Reading a minibinder's interface with an EndoU domain

The binder covers a mixed surface of helix, strand and loop, with aromatic, polar and charged side chains, on an EndoU domain-containing protein from the Terrabacteria group.

Target sequence: MNTKGSGTSVSNFALVHSNEGAFTRSQTRENGKMVIKLRLNNGGHGQKGLELLDKYGIKYNIVKIYPNGVRIGNVPNHKERSKQKGTGQSWFPKSWTEKDIRHAGEHVAGLKSNRHVPDGKTIYGVYKGVRVGVKRTYGKIATVFPDADQSSVIKRRHRK

Starting minibinder, 93 residues: DDRELLRRLIRRNPDEFAAMLFMMRAEARDADDPYEAESIIRSYAREFVRFLLKEGLRFSEAEVDALQRRLIELLRPFVREYEIERRRRRRRR

The two are predicted to dock like this:
Amino acid sequence: MNTKGSGTSVSNFALVHSNEGAFTRSQTRENGKMVIKLRLNNGGHGQKGLELLDKYGIKYNIVKIYPNGVRIGNVPNHKERSKQKGTGQSWFPKSWTEKDIRHAGEHVAGLKSNRHVPDGKTIYGVYKGVRVGVKRTYGKIATVFPDADQSSVIKRRHRK
Amino acid sequence: DDRELLRRLIRRNPDEFAAMLFMMRAEARDADDPYEAESIIRSYAREFVRFLLKEGLRFSEAEVDALQRRLIELLRPFVREYEIERRRRRRRR
């Protein structure tokens, strides 16, 4: 049995955050002018998150696609500098639905090995062949994301 | 009254309101400017009403707009209070 139920469930708000992302309007400088632009603040690790980036006209780069379908890359106008270049942003496989992301988060948070990990530290587990990270704050799941490093769950290639 | 309706809806959904408030405050903690803070508040208000619709409650477009406006008004003080307290903690170390 999981510890205190709230510590292992993914709220609808944390799920929307993780899947679609948090987009906010803020002041940015463009061509010497201050303008208000929409940008990705955090989250957005699902296919829906990529679709929203396209819908809003926000540039992103996919740098690598792992054999299990996890994609890593960057969003140049992301709020967080670490996600603006390189491989700081990760996305779940294209086929993963919102339900898959919820189940992954609850699976990882429910693992016995994660029972005593302090809040604020990322906990990890494997769900449907993807290494999944979960961050809890004050006993609540805040973010569910695929680890940027999937090497531990990728087997050496064989036929099939 | 839209305000009274909103309060009843919050009382019926205390865990979801708490989850929304937690996520909103966590994001607003690092807002760079007032436009971003307001954008965060409006986004979460919209998502709470979206949650209510998923629970099977039915609202006209006008009712959705009214609930969102009232919820935004209700949420604003939580962001300002949080920012003031955060700044005080950082100054103390």

All structures and effects here are computed, and none is measured. Each mutant is compared with the template, the best design so far. Replacements are always in the binder, and target residues are marked as such.

Mutant 1 carries S39N and E47A. S39 lies against target T24 and R25, hydrogen bonding to the latter's backbone, while E47 rests on target F13 near the like charge of target E20. Does the modelled complex tighten or loosen?

Result: It loosens, with no reliable pose. Asparagine may fit poorly against the target strand, or alanine may cover too little of target F13.

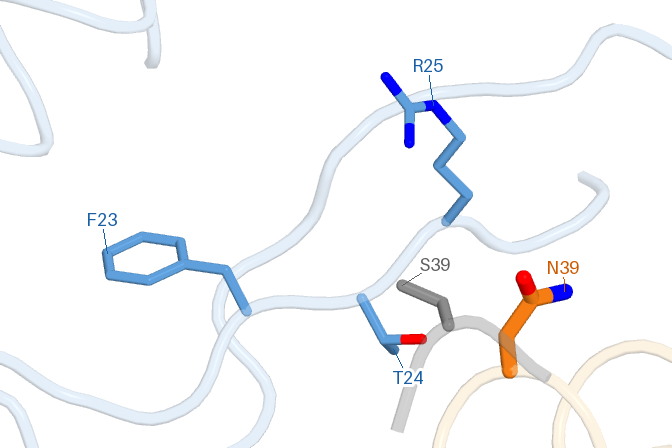
S39N near target F23, T24 and R25, with the old side chain gray, the new one orange and target residues blue. In every panel, a dashed line is a polar contact in that particular model; the text goes by what most predictions agree on, which may be fewer bonds.

Mutant 2 carries M20K and E36S. M20 touches target F13. E36 hydrogen bonds to target T24, R25 and N41 and forms salt bridges with target R39 and K79. Say whether predicted binding rises.

Result: It falls sharply, and the binder's placement is uncertain. Serine lacks glutamate's reach and charge, and lysine brings charge to an aromatic ring, so either could be responsible.

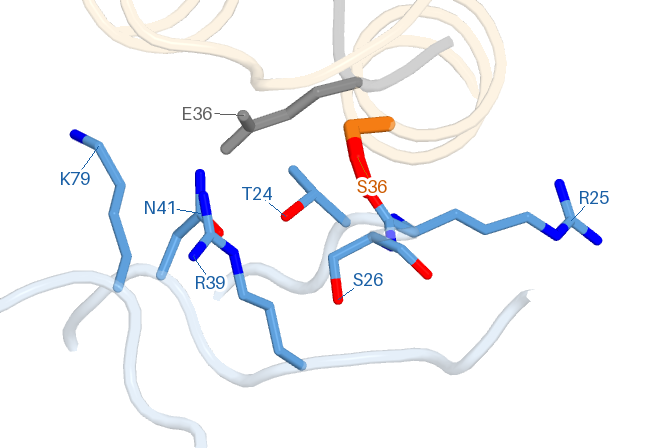
E36S with target T24, R25, S26, R39, N41 and K79.

Mutant 3 carries M20N and E47V, replacing residues that both lean on target F13. Say what this does to the computed interaction.

Result: It loosens, and no dependable pose emerges. Both new side chains are shorter and may no longer reach the ring.

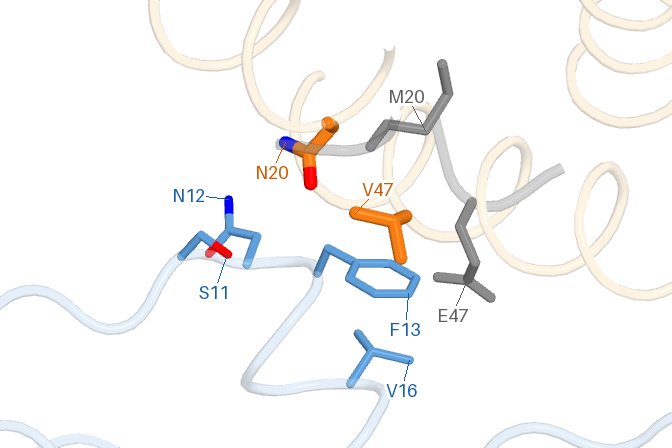
E47V and M20N with target S11, N12, F13 and V16.

Mutant 4 carries M23S and K54F. M23 sits against target H17 and A142, and K54 grazes target E98. Is the binder predicted to engage more strongly?

Result: No, far less strongly, with no trustworthy pose. Losing methionine's nonpolar bulk or the positive charge near target E98 could each contribute.

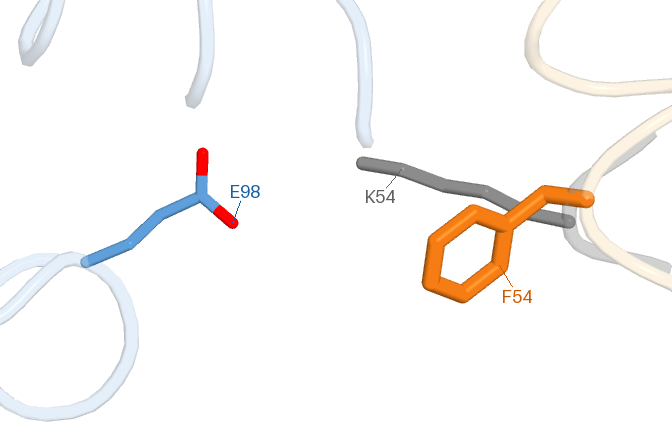
K54F overlaid on the template's pose beside target E98.

Suppose mutant 5 takes E16D and F48P, where both old residues contact target F13. Gain, loss or no real change in predicted binding?

Result: A large loss, with the pose unresolved. Proline removes an aromatic contact and probably disrupts binder helix 3, though the shorter acid at 16 may also matter.

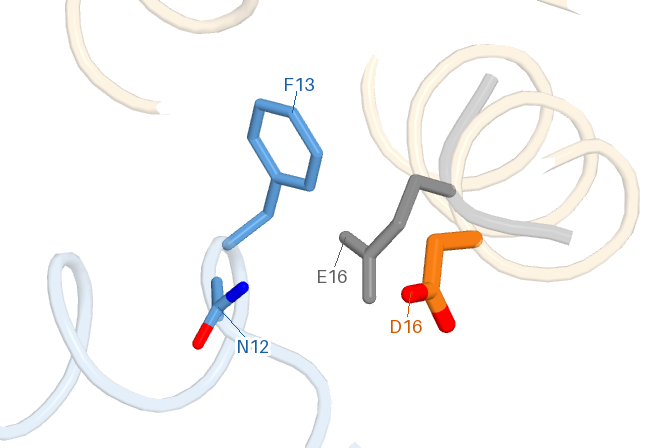
E16D overlaid on the template's pose near target N12 and F13.

Mutant 6 pairs E16D with F48D, at those same contacts with target F13. Does the modelled complex tighten or loosen?

Result: It loosens greatly, again without a reliable pose. Proline is therefore not required for the loss. Both mutants remove the F48 ring, but both also carry E16D, so the cause stays open.

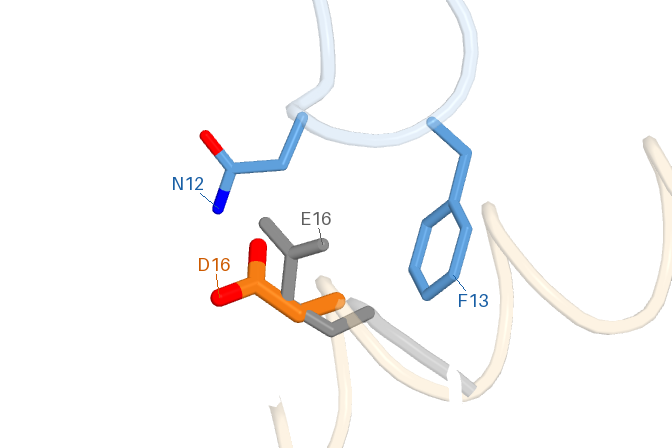
E16D overlaid on the template's pose, with target N12 and F13.

Mutant 7 carries only Y35E. The tyrosine lies against target Q27 and I36. Say whether this raises predicted binding.

Result: It lowers it greatly and leaves the placement in doubt. A charged carboxylate is probably a poor substitute for a broad ring beside isoleucine.

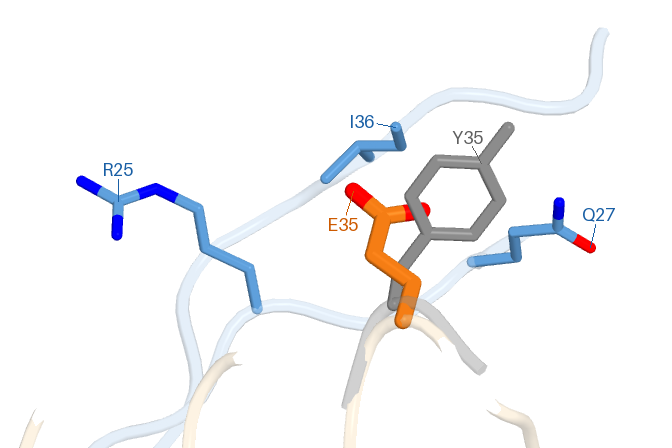
Y35E overlaid on the template's pose near target R25, Q27 and I36.

Mutant 8 carries only K54L, at the lysine that brushes target E98. Say what happens to the computed interaction.

Result: It loosens greatly, with no credible pose. So light a contact hardly explains this, but both nonpolar replacements tried here remove a charge that may attract the target's acids.

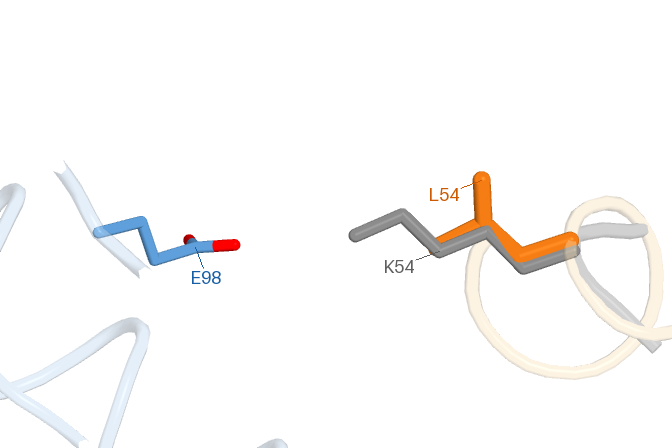
K54L overlaid on the template's pose beside target E98.

Mutant 9 carries A19N and E55Q. A19 just reaches target S11 and F13, while E55 has no lasting target contact. Is stronger engagement predicted?

Result: Yes, and this becomes the template. N19 settles against target S11, binder R29 gains a hydrogen bond to target Y138, and Q55 still makes no steady contact. Asparagine's extra reach may help, but so may the removal of a negative charge.

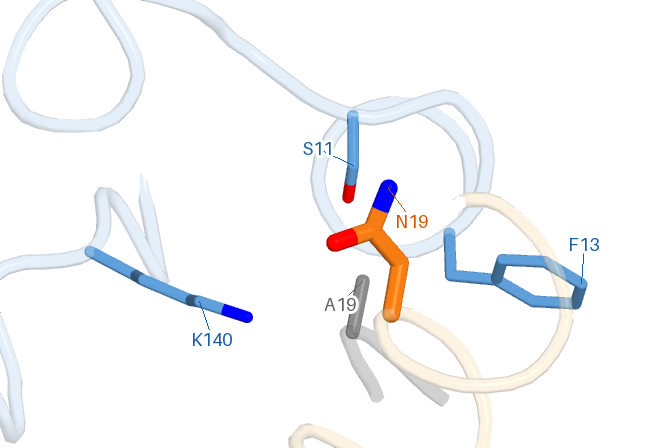
A19N with target S11, F13 and K140.

Suppose mutant 10 adds F51M, where the phenylalanine skims target N12. Gain, loss or no real change in predicted binding?

Result: A gain, and F51M is carried forward. M51 lightly touches target F13 and binder Y35 meets target R25, while R29's hydrogen bond and E16's contact with target N12 disappear. A flexible side chain may fit better, though the contacts give no clear explanation.

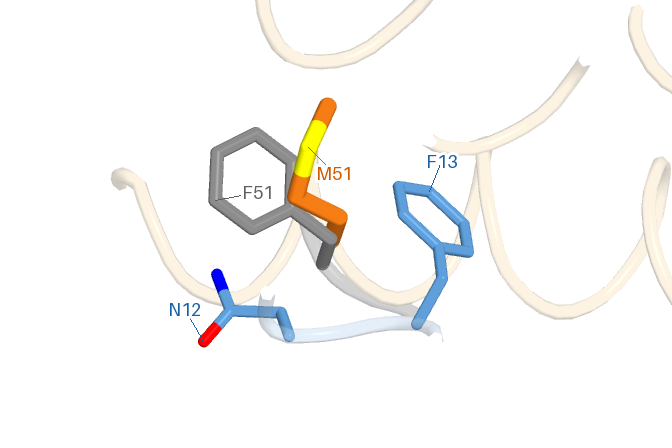
F51M with target N12 and F13.

Mutant 11 carries Y44H. The tyrosine rests on target F13. Does the modelled complex tighten or loosen?

Result: It loosens greatly. H44 only grazes target F13, and binder F22 and Y35 lose contacts, although D32 gains a salt bridge to target K79. The smaller, more polar ring probably covers the phenylalanine less well.

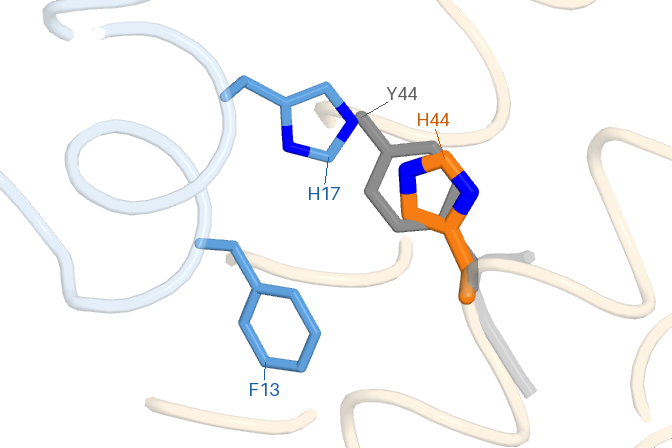
Y44H with target F13 and H17.

Mutant 12 carries N19W and E47A. N19 touches target S11, and E47 touches target F13. Say whether predicted binding rises.

Result: It drops steeply. A47 still meets target F13. W19 spreads across target F13, A14 and K140 to A142 and hydrogen bonds to the backbone of target T137. However, binder F22 loses target K140 and A142, and M23 loses target F13. Tryptophan may crowd out its neighbors, though E47A could share the cost.

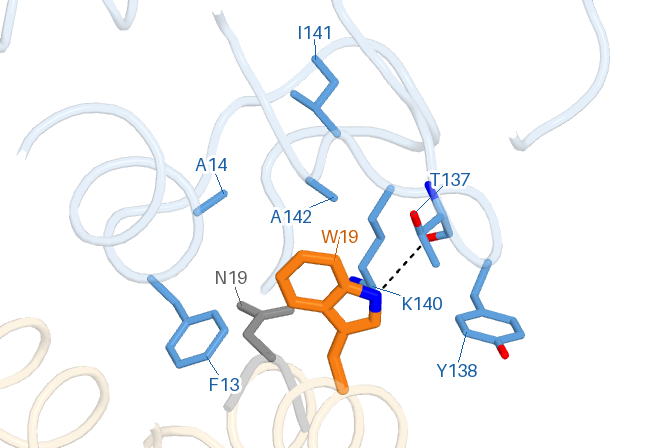
N19W with target F13, A14, T137, Y138, K140, I141 and A142.

Mutant 13 carries M20I and R50Y. M20 contacts target F13, and R50 forms a salt bridge with target E20. Say what this does to the computed interaction.

Result: It loosens greatly, and the pose is uncertain. Tyrosine cannot supply the charge pair, and branched isoleucine may fit less well than methionine.

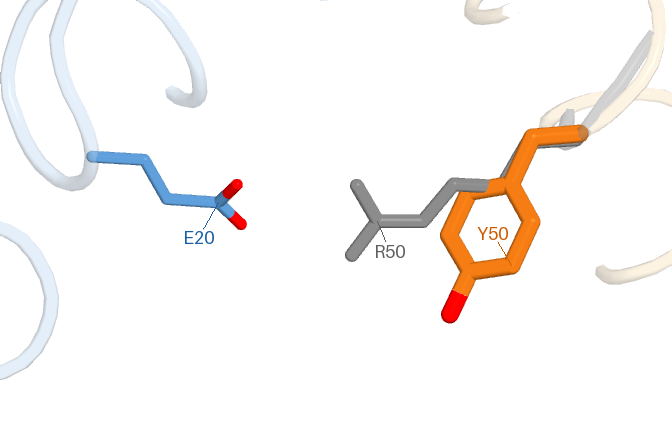
R50Y overlaid on the template's pose beside target E20.

Mutant 14 carries F22E. The phenylalanine lies against target T137, K140 and A142. Is the binder predicted to engage more strongly?

Result: No, about as strongly, so the template stays. The pose shifts, with E22 against target Y138. Binder N19 now hydrogen bonds to target S11 and touches target K140, while E27 loses its hydrogen bond to target H17. The gains and losses seem to balance.

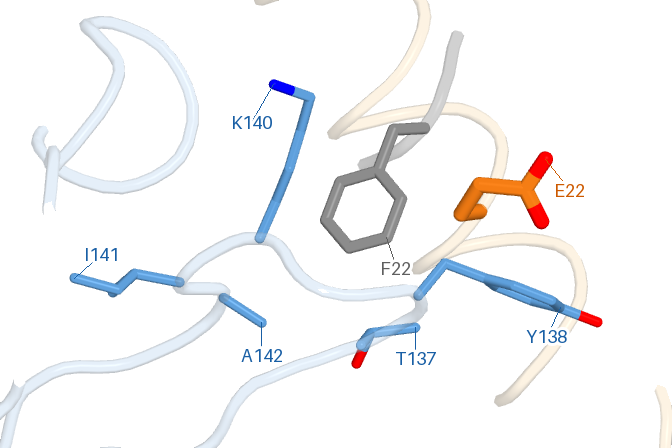
F22E with target T137, Y138, K140, I141 and A142.

Suppose mutant 15 combines F22E, at that same patch, with S43A, where the serine only brushes target F23. Gain, loss or no real change in predicted binding?

Result: A large gain, and both replacements enter the template. The pose shifts, E22 again meets target Y138, A43 nestles against target T24 and N41, and binder E27 hydrogen bonds to target N41. Since F22E alone is neutral, S43A makes the difference in this background, though it is untested by itself. Small, helix-favoring alanine probably lets helix 3 sit snugly against the target's strands.

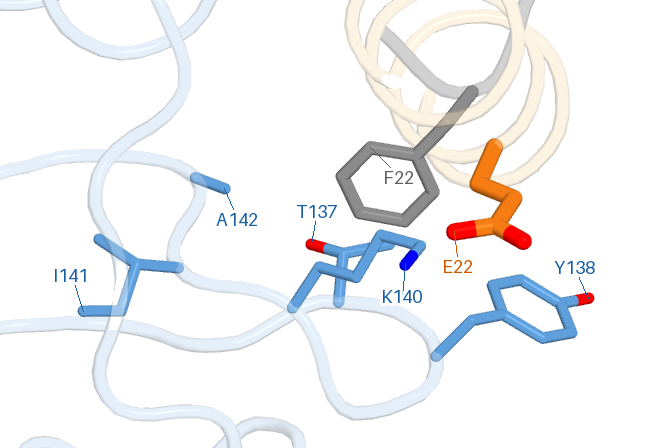
F22E with target T137, Y138 and K140 to A142.

Mutant 16 carries E16L and S39P. E16 touches target N12 and F13, and S39 makes a backbone hydrogen bond with target T24. Does the modelled complex tighten or loosen?

Result: It loosens greatly. L16 keeps only target F13, and P39 just reaches target K79. Binder A43 loses target T24, and N19 and E27 lose hydrogen bonds, despite a new salt bridge from E22 to target K140. Proline may distort helix 3, but leucine's part cannot be separated.

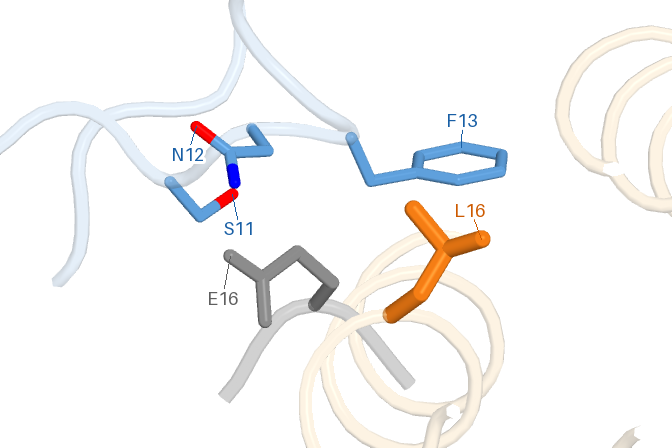
E16L with target S11, N12 and F13.

Mutant 17 carries R29F and Y44E. R29 grazes target Y138, while Y44 now lies against target F13 and H17 and hydrogen bonds to target N42. Say whether predicted binding rises.

Result: It falls sharply, with no dependable pose. Losing tyrosine's ring is a plausible cause, though R29F may contribute.

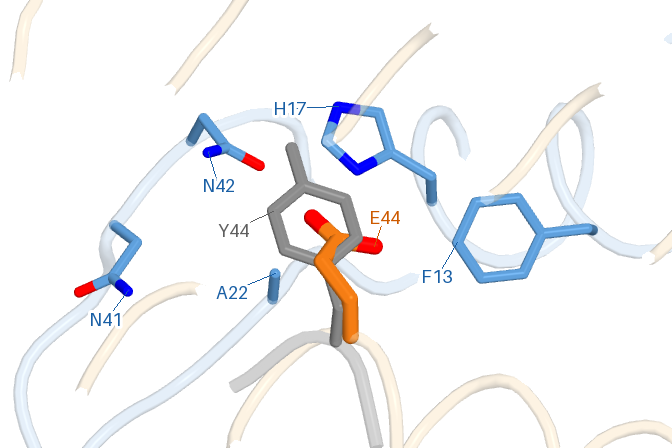
Y44E with target F13, H17, A22, N41 and N42.

Mutant 18 puts Y44H into the current template, where the tyrosine spans target F13, H17 and N42. Say what this does to the computed interaction.

Result: It loosens greatly. Of those partners, H44 keeps only target F13. Binder S39 and A43 lose target T24, and E47 loses its hydrogen bond to the backbone of target H17. Tyrosine's length and hydroxyl appear to help seat the whole helix.

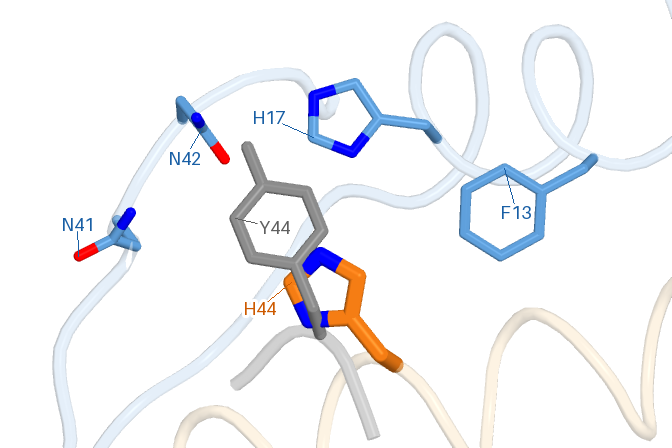
Y44H with target F13, H17, N41 and N42.

The best design overall is mutant 15, carrying A19N, F22E, S43A, F51M and E55Q. It is predicted to bind far better than the starting design, and its modelled interface is confident.

Final sequence: DDRELLRRLIRRNPDEFANMLEMMRAEARDADDPYEAESIIRAYAREFVRMLLKQGLRFSEAEVDALQRRLIELLRPFVREYEIERRRRRRRR

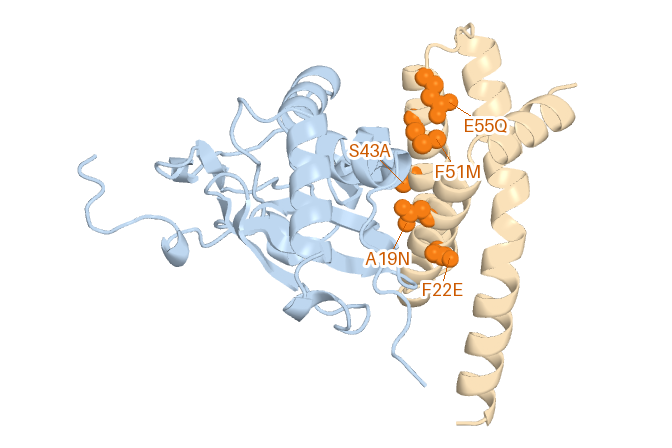
The whole final complex, with the target pale blue, the binder pale orange and side chains that differ from the start as orange spheres.

The predictions favor a binder that surrounds target F13 with aromatic and flexible side chains: M20, M23, Y44, F48 and M51, flanked by E16 and E47. The evidence is firmest for tyrosine at 44, which also reaches target H17 and N42. They favor alanine at 43 against target T24 and N41, at least alongside E22, and a modest polar residue at 19 near target S11.

Around this core, the favored design matches charges, with R50 and K54 facing target E20, K54 also reaching target E98, and E27 and E36 facing target K79. The predictions argue against histidine at 44, a nonpolar residue at 54 and, in the starting pose, glutamate at 35. Proline in helix 3 and tryptophan at 19 also look unfavorable, though both appear only alongside other replacements.